Single-residue replacements in a nanobody designed against ribosomal protein uL22

The target is the bacterial large ribosomal subunit protein uL22.

Target sequence: MAARAIARFVRLGPRKVGRVLDLIRGKGILEAYQILKFTRRRATKAVENVLKSAVANTRTPGDEPNLYIAETYVGGGPVLKRMRPRAMGRAAIYKRKTCHIYIVVESRKVSARR

Starting nanobody, numbered sequentially along the chain: EVQLVESGGGLVQPGGSLRLSCAASGFTFSKHSMSWVRQAPGKGLEWIGRIHRSGVTIYNPSLESLVTISRDNSKNTLYLQMNSLRAEDTATYYCARGALNNHSYFFLGGLDVWGQGTTVTVSS

All structures and outcomes described here are predictions from a structural model, plausible but untested by experiment.

Step 1 introduces F106Y into CDR3 of the starting nanobody, which serves as the first template, and predicted affinity is essentially unchanged. F106 only grazes target Y73 and V74, and the tyrosine does the same, while binder H52 picks up a contact with target E106. The added hydroxyl appears to find no useful partner at this marginal site. The template keeps F106.

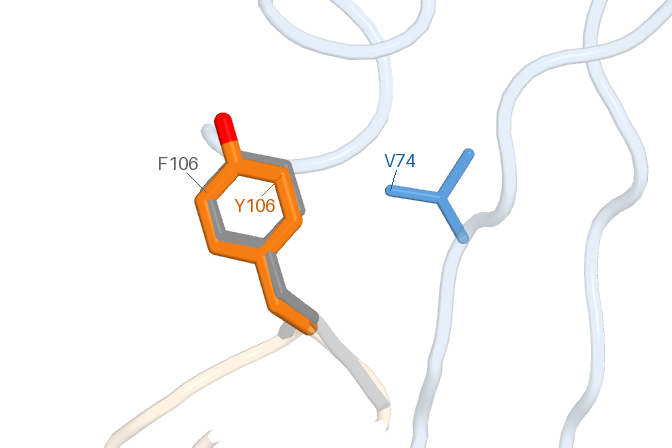
F106Y beside target V74, with the old side chain in gray, the new one in orange and the target in blue. In every panel, a dashed line is a polar contact in that particular model; the text counts only contacts that most of the models share.

In step 2, the CDR3 replacement H103Y is expected to hurt binding. H103 forms a backbone hydrogen bond with target R25, whereas the tyrosine variant cannot be placed reliably on the target. A backbone bond need not depend on the side chain, so the larger ring may act indirectly by changing how the loop sits. H103 is retained.

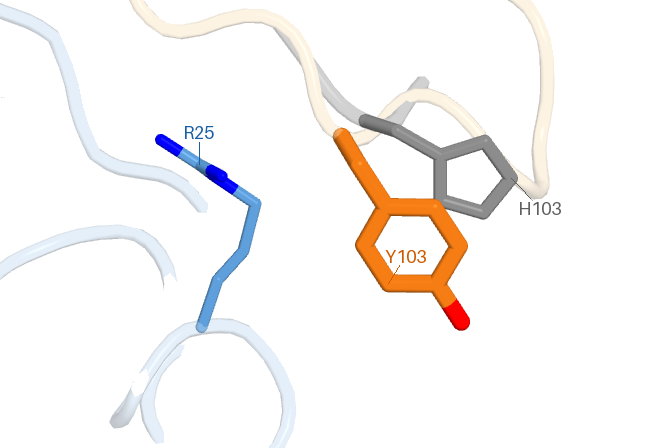
H103Y, shown with target R25.

Step 3 tests F107W, also in CDR3, and predicted affinity falls. The phenylalanine rests against the rings of target Y73 and Y102, on the target's sheet. With tryptophan the model settles on no dependable arrangement of the complex, which suggests that this surface has difficulty accommodating the bulkier indole. The replacement is not carried forward.

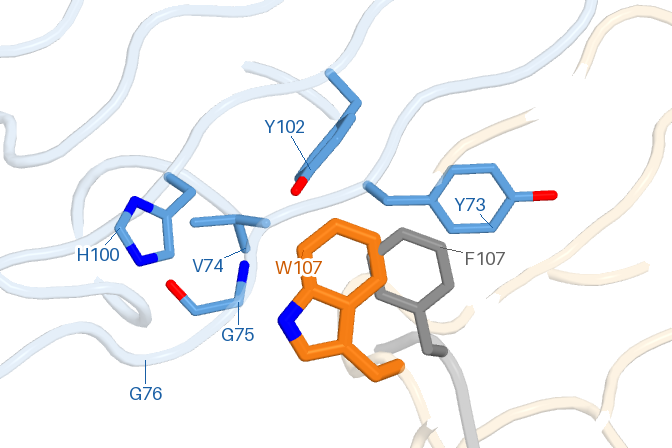
F107W among target Y73, V74, G75, G76, H100 and Y102.

With V56D in CDR2, step 4 brings a sharp fall in predicted affinity. V56 lies against target A2 and R4 on the N-terminal strand, and the aspartate variant has no well-defined binding mode. Although a nearby arginine might seem to invite an acidic partner, valine probably uses the methyl group of the alanine and the aliphatic stem of the arginine. A carboxylate would be costly to strip of water on such a surface. V56 stays.

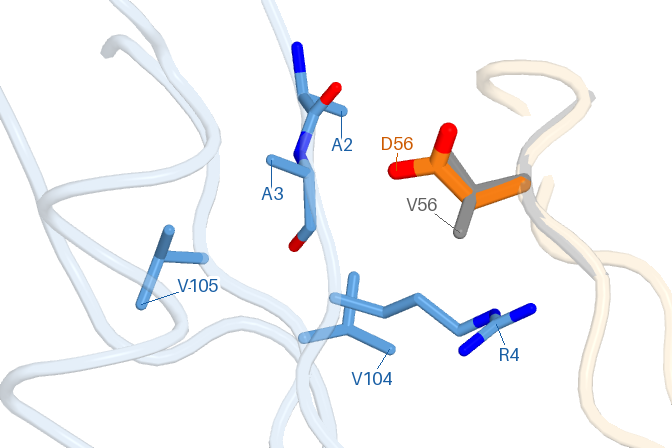
V56D laid onto the template's pose, with target A2, A3, R4, V104 and V105.

Step 5 makes the CDR3 replacement F107P, and predicted affinity rises. Where the phenylalanine leans on target Y73 and Y102, proline sits against target V74 and G75. Elsewhere, binder I58 gains contact with target R4, and binder P61 with target R8. A compact residue plausibly lets the loop approach the target strand, where glycine leaves room, and proline may also limit the loop's flexibility. This variant becomes the template.

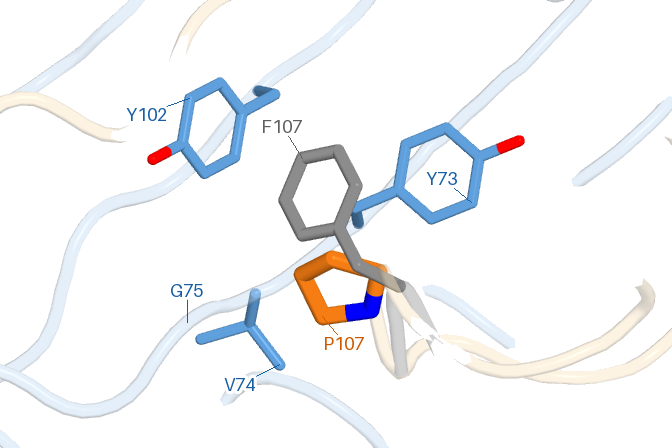
F107P with target Y73, V74, G75 and Y102.

N102S, the CDR3 replacement of step 6, lowers predicted affinity. Binder N102 makes only glancing contact with target R25 and Y73, and the shorter serine keeps no consistent contact at all. So little is lost that the contacts hardly explain the result, although the amide may help to shape the loop. The template retains the asparagine.

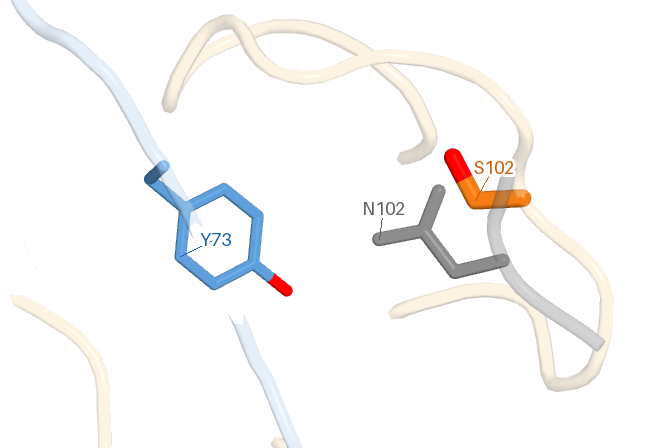
N102S next to target Y73.

Step 7 places R53Y in CDR2 and is expected to hurt binding severely. R53 forms a hydrogen bond with target Y68 and a salt bridge with target E106, while the tyrosine variant yields no trustworthy complex. Tyrosine can donate a hydrogen bond, but it lacks the positive charge and flexible reach of arginine, which are probably what suit this acidic site. R53 is kept.

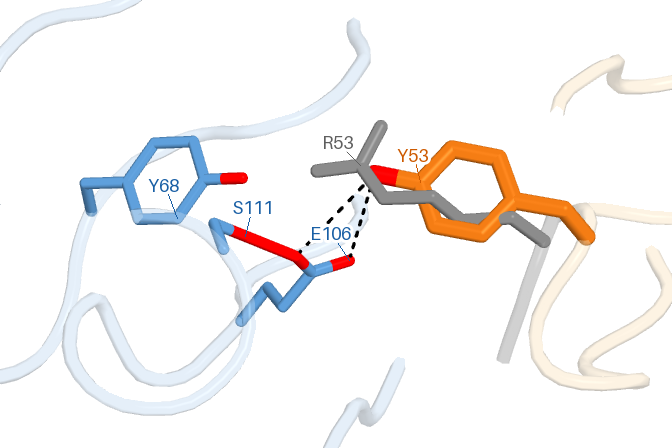
R53Y with target Y68, E106 and S111.

Step 8 returns to CDR3 with N102E, and predicted affinity falls steeply. The light contact of the asparagine with target R25 and Y73 gives way to an uncertain placement of the whole nanobody, so there is no evidence that glutamate pairs with the arginine. Taken with the serine result, this suggests that the size and neutral amide of asparagine matter more than its sparse contacts imply. The template is unchanged.

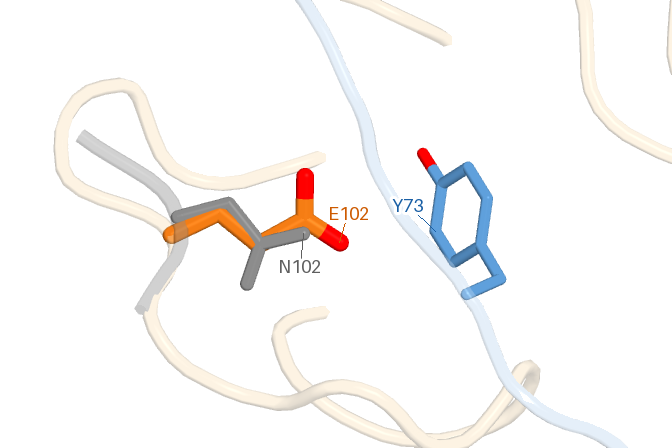
N102E next to target Y73.

In step 9, H52W in CDR2 causes a large drop in predicted affinity. H52 fits against target E71 and V104, and no reliable pose emerges once it becomes tryptophan. Target E71 also takes a hydrogen bond from binder S33, so the histidine seems to occupy a confined, partly polar site. A much larger ring could crowd that site and disturb the neighbouring bonds. H52 remains in place.

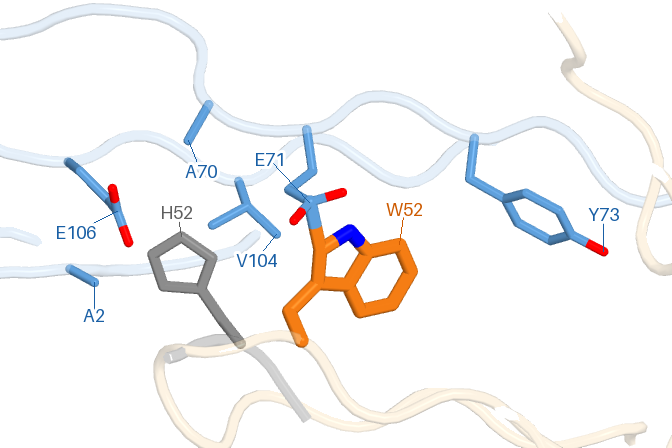
H52W surrounded by target A2, A70, E71, Y73, V104 and E106.

Step 10 applies P107V to CDR3, a replacement expected to help binding. Proline touches target V74 and G75. Valine keeps the contact with G75, reaches target Y102 and forms a main-chain hydrogen bond with the backbone of V74. Unlike proline, valine has a backbone NH to donate, and its branched side chain favors an extended conformation, both of which could support pairing with the target strand. The salt bridge between binder R50 and target E71 is lost in this model, but the variant still comes out ahead and is the new template.

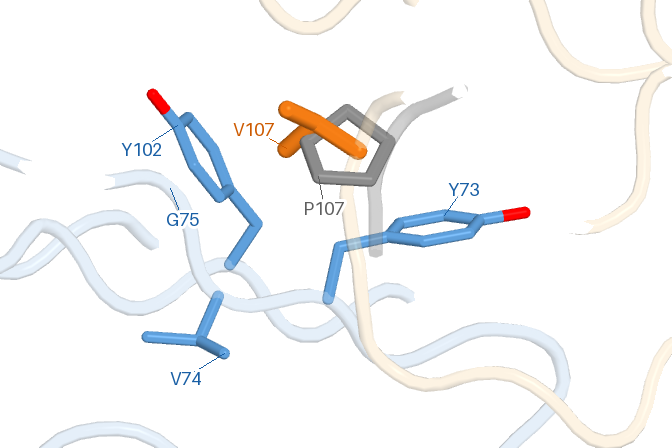
P107V with target Y73, V74, G75 and Y102.

With I58L in CDR2, step 11 raises predicted affinity. I58 contacts target R4, Y73 and Y102, and leucine preserves these contacts while extending to target I6 and V104. The two side chains are isomers of similar hydrophobicity, so the gain probably comes from shape. Branching farther from the backbone appears to spread leucine over more of the sheet's nonpolar surface. L58 is carried forward.

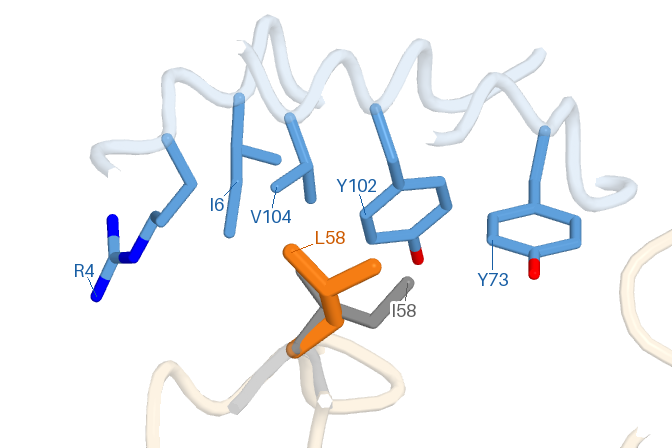
I58L against target R4, I6, Y73, Y102 and V104.

Step 12 tests Y105M in CDR3, and predicted affinity falls by a wide margin. Y105 bridges G18 and L21 of the target helix and V74 of the adjacent strand, and its backbone is hydrogen-bonded to that of V74. Methionine keeps the bond and the contacts with G18 and V74 but loses L21. New contacts of binder F106 with target V74 and binder V107 with target Y73 do not compensate. The broad, rigid ring likely fills the space between helix and strand better than a slender, flexible chain, and the template keeps it.

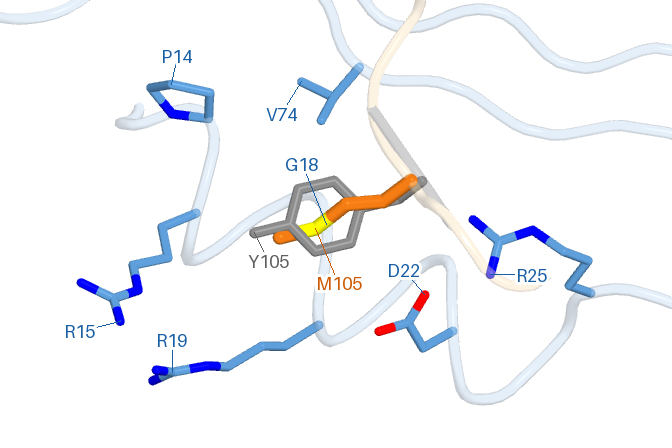
Y105M with target P14, R15, G18, R19, D22, R25 and V74.

The CDR2 replacement V56G, in step 13, is expected to hurt binding greatly. Glycine removes the side chain that covers target A2 and R4, and the position of the nanobody becomes poorly defined. It may also loosen the loop. Since both aspartate and glycine fare badly here, the simplest inference is that this patch needs a nonpolar side chain against it. The valine is again retained.

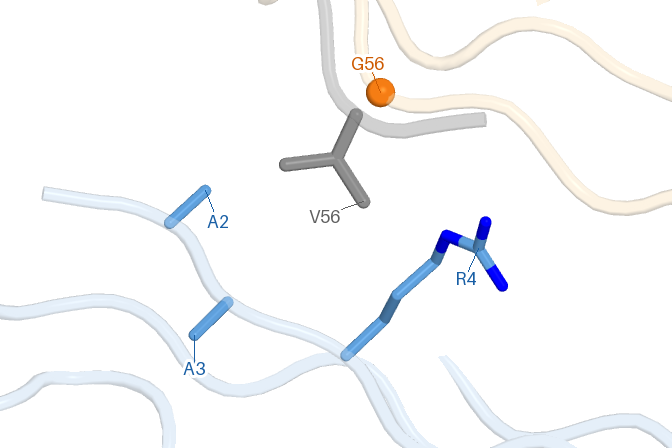
V56G beside target A2, A3 and R4.

Step 14 introduces H103K into CDR3, and predicted affinity holds about level. Lysine preserves the backbone hydrogen bond to target R25, while binder L58 loses its contact with target I6. An interaction made through the backbone is consistent with some freedom in the side chain, though the tyrosine result shows that this freedom has limits. The template keeps H103.

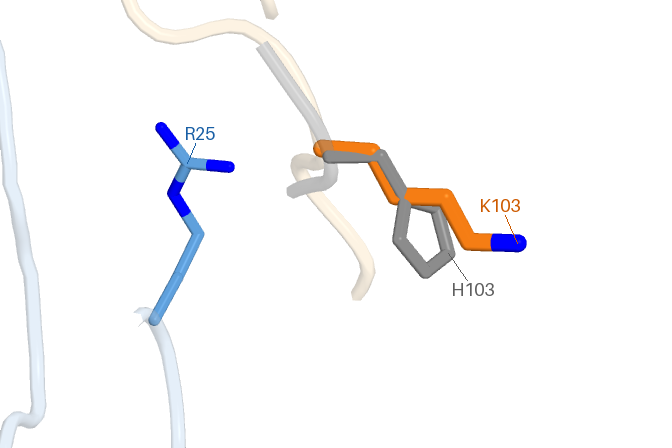
H103K, shown with target R25.

Step 15 makes the CDR3 replacement V107H, and predicted affinity drops sharply. Histidine lies against target Y73 and Y102, as the original phenylalanine does, and gives up valine's main-chain bond to target V74 and its contact with target G75. Binder L58 also slips away from target I6. Across the residues tried at position 107, aromatic rings seem to hold the loop off the strand, whereas compact side chains let it settle there. V107 stays.

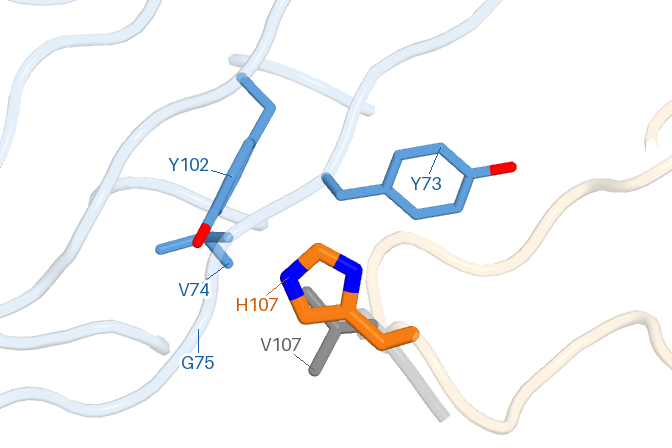
V107H with target Y73, V74, G75 and Y102.

In step 16, F106S in CDR3 is expected to help binding. Serine, like phenylalanine, only brushes target Y73 and V74, so the contacts do not account for the gain. One possibility is that a small polar residue is easier to accommodate between binder Y105 and V107 than a largely unused ring, which would also fit the neutral result with tyrosine. The serine variant becomes the template.

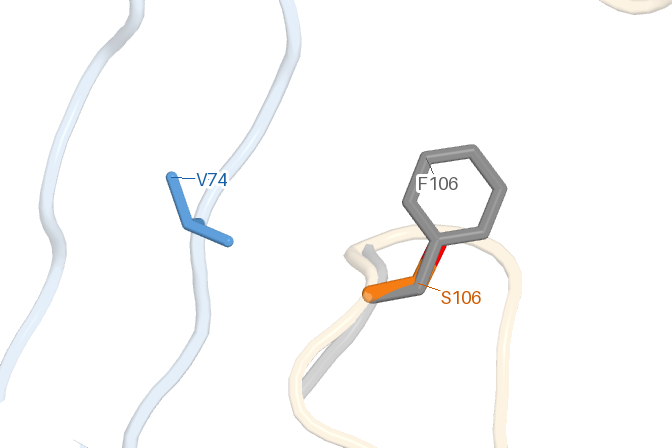
F106S beside target V74.

Step 17 applies H103K to the template that now carries S106, and predicted affinity shows no clear change. In this background H103 makes only faint contact with target D22 and R25, while lysine forms the backbone hydrogen bond to R25. Regaining that bond brings no evident benefit, which suggests that it contributes little. The histidine is retained.

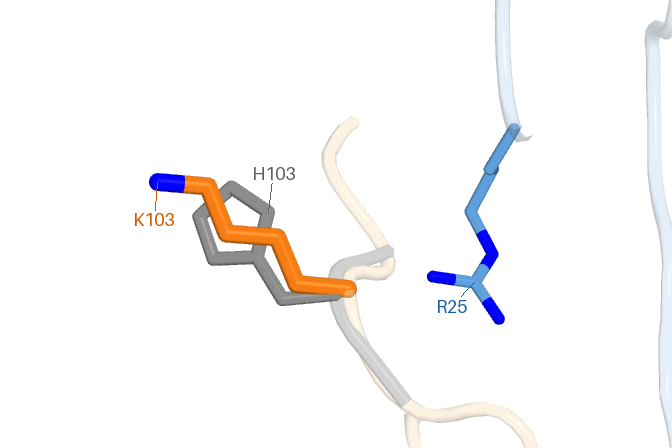
H103K in the S106 background, shown with target R25.

The best design of the series is I58L+F106S+F107V relative to the starting nanobody. Its predicted affinity is far higher than that of the start, and its interface is modelled with confidence. In this complex the salt bridge between binder R50 and target E71 is present again, binder Y59 makes a backbone hydrogen bond to target Y102, and the contact of binder L58 with target I6 is absent.

Final sequence: EVQLVESGGGLVQPGGSLRLSCAASGFTFSKHSMSWVRQAPGKGLEWIGRIHRSGVTLYNPSLESLVTISRDNSKNTLYLQMNSLRAEDTATYYCARGALNNHSYSVLGGLDVWGQGTTVTVSS

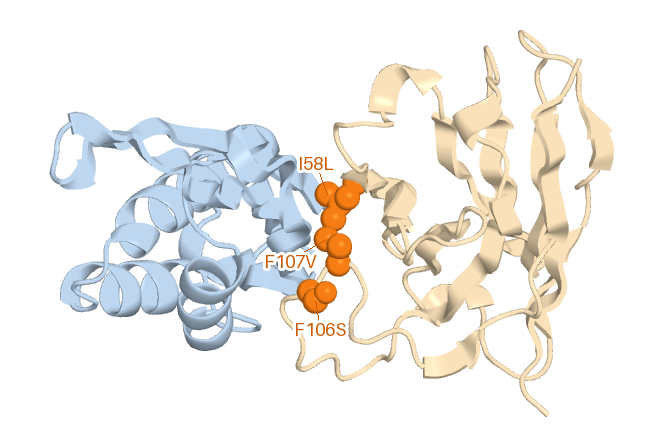
The whole final complex, with the target in pale blue, the nanobody in pale orange and the side chains that differ from the start as orange spheres.

Overall, the predictions favor a binder that covers the uL22 sheet with CDR2 and pairs the backbone of CDR3 with target V74. In CDR2 they favor a modest ring at H52, a long cationic side chain at R53 facing target E106, a nonpolar residue at V56, and leucine over isoleucine at position 58. Binder S33 and R50 at target E71, W47 at target Y102, and P61 and E64 at target R8 also support the modelled interface, although no step varies them.

In CDR3, the predictions favor tyrosine at position 105 and a compact residue with a free backbone NH, such as valine, at 107. Asparagine is preferred at 102 and serine at 106, despite their sparse contacts, and 103 accepts histidine or lysine. The changes expected to hurt, and so to be avoided, are larger rings at 52 or 103, an aromatic residue at 107, an acidic or shortened side chain at 56 or 102, and loss of the arginine at 53 or the ring at 105.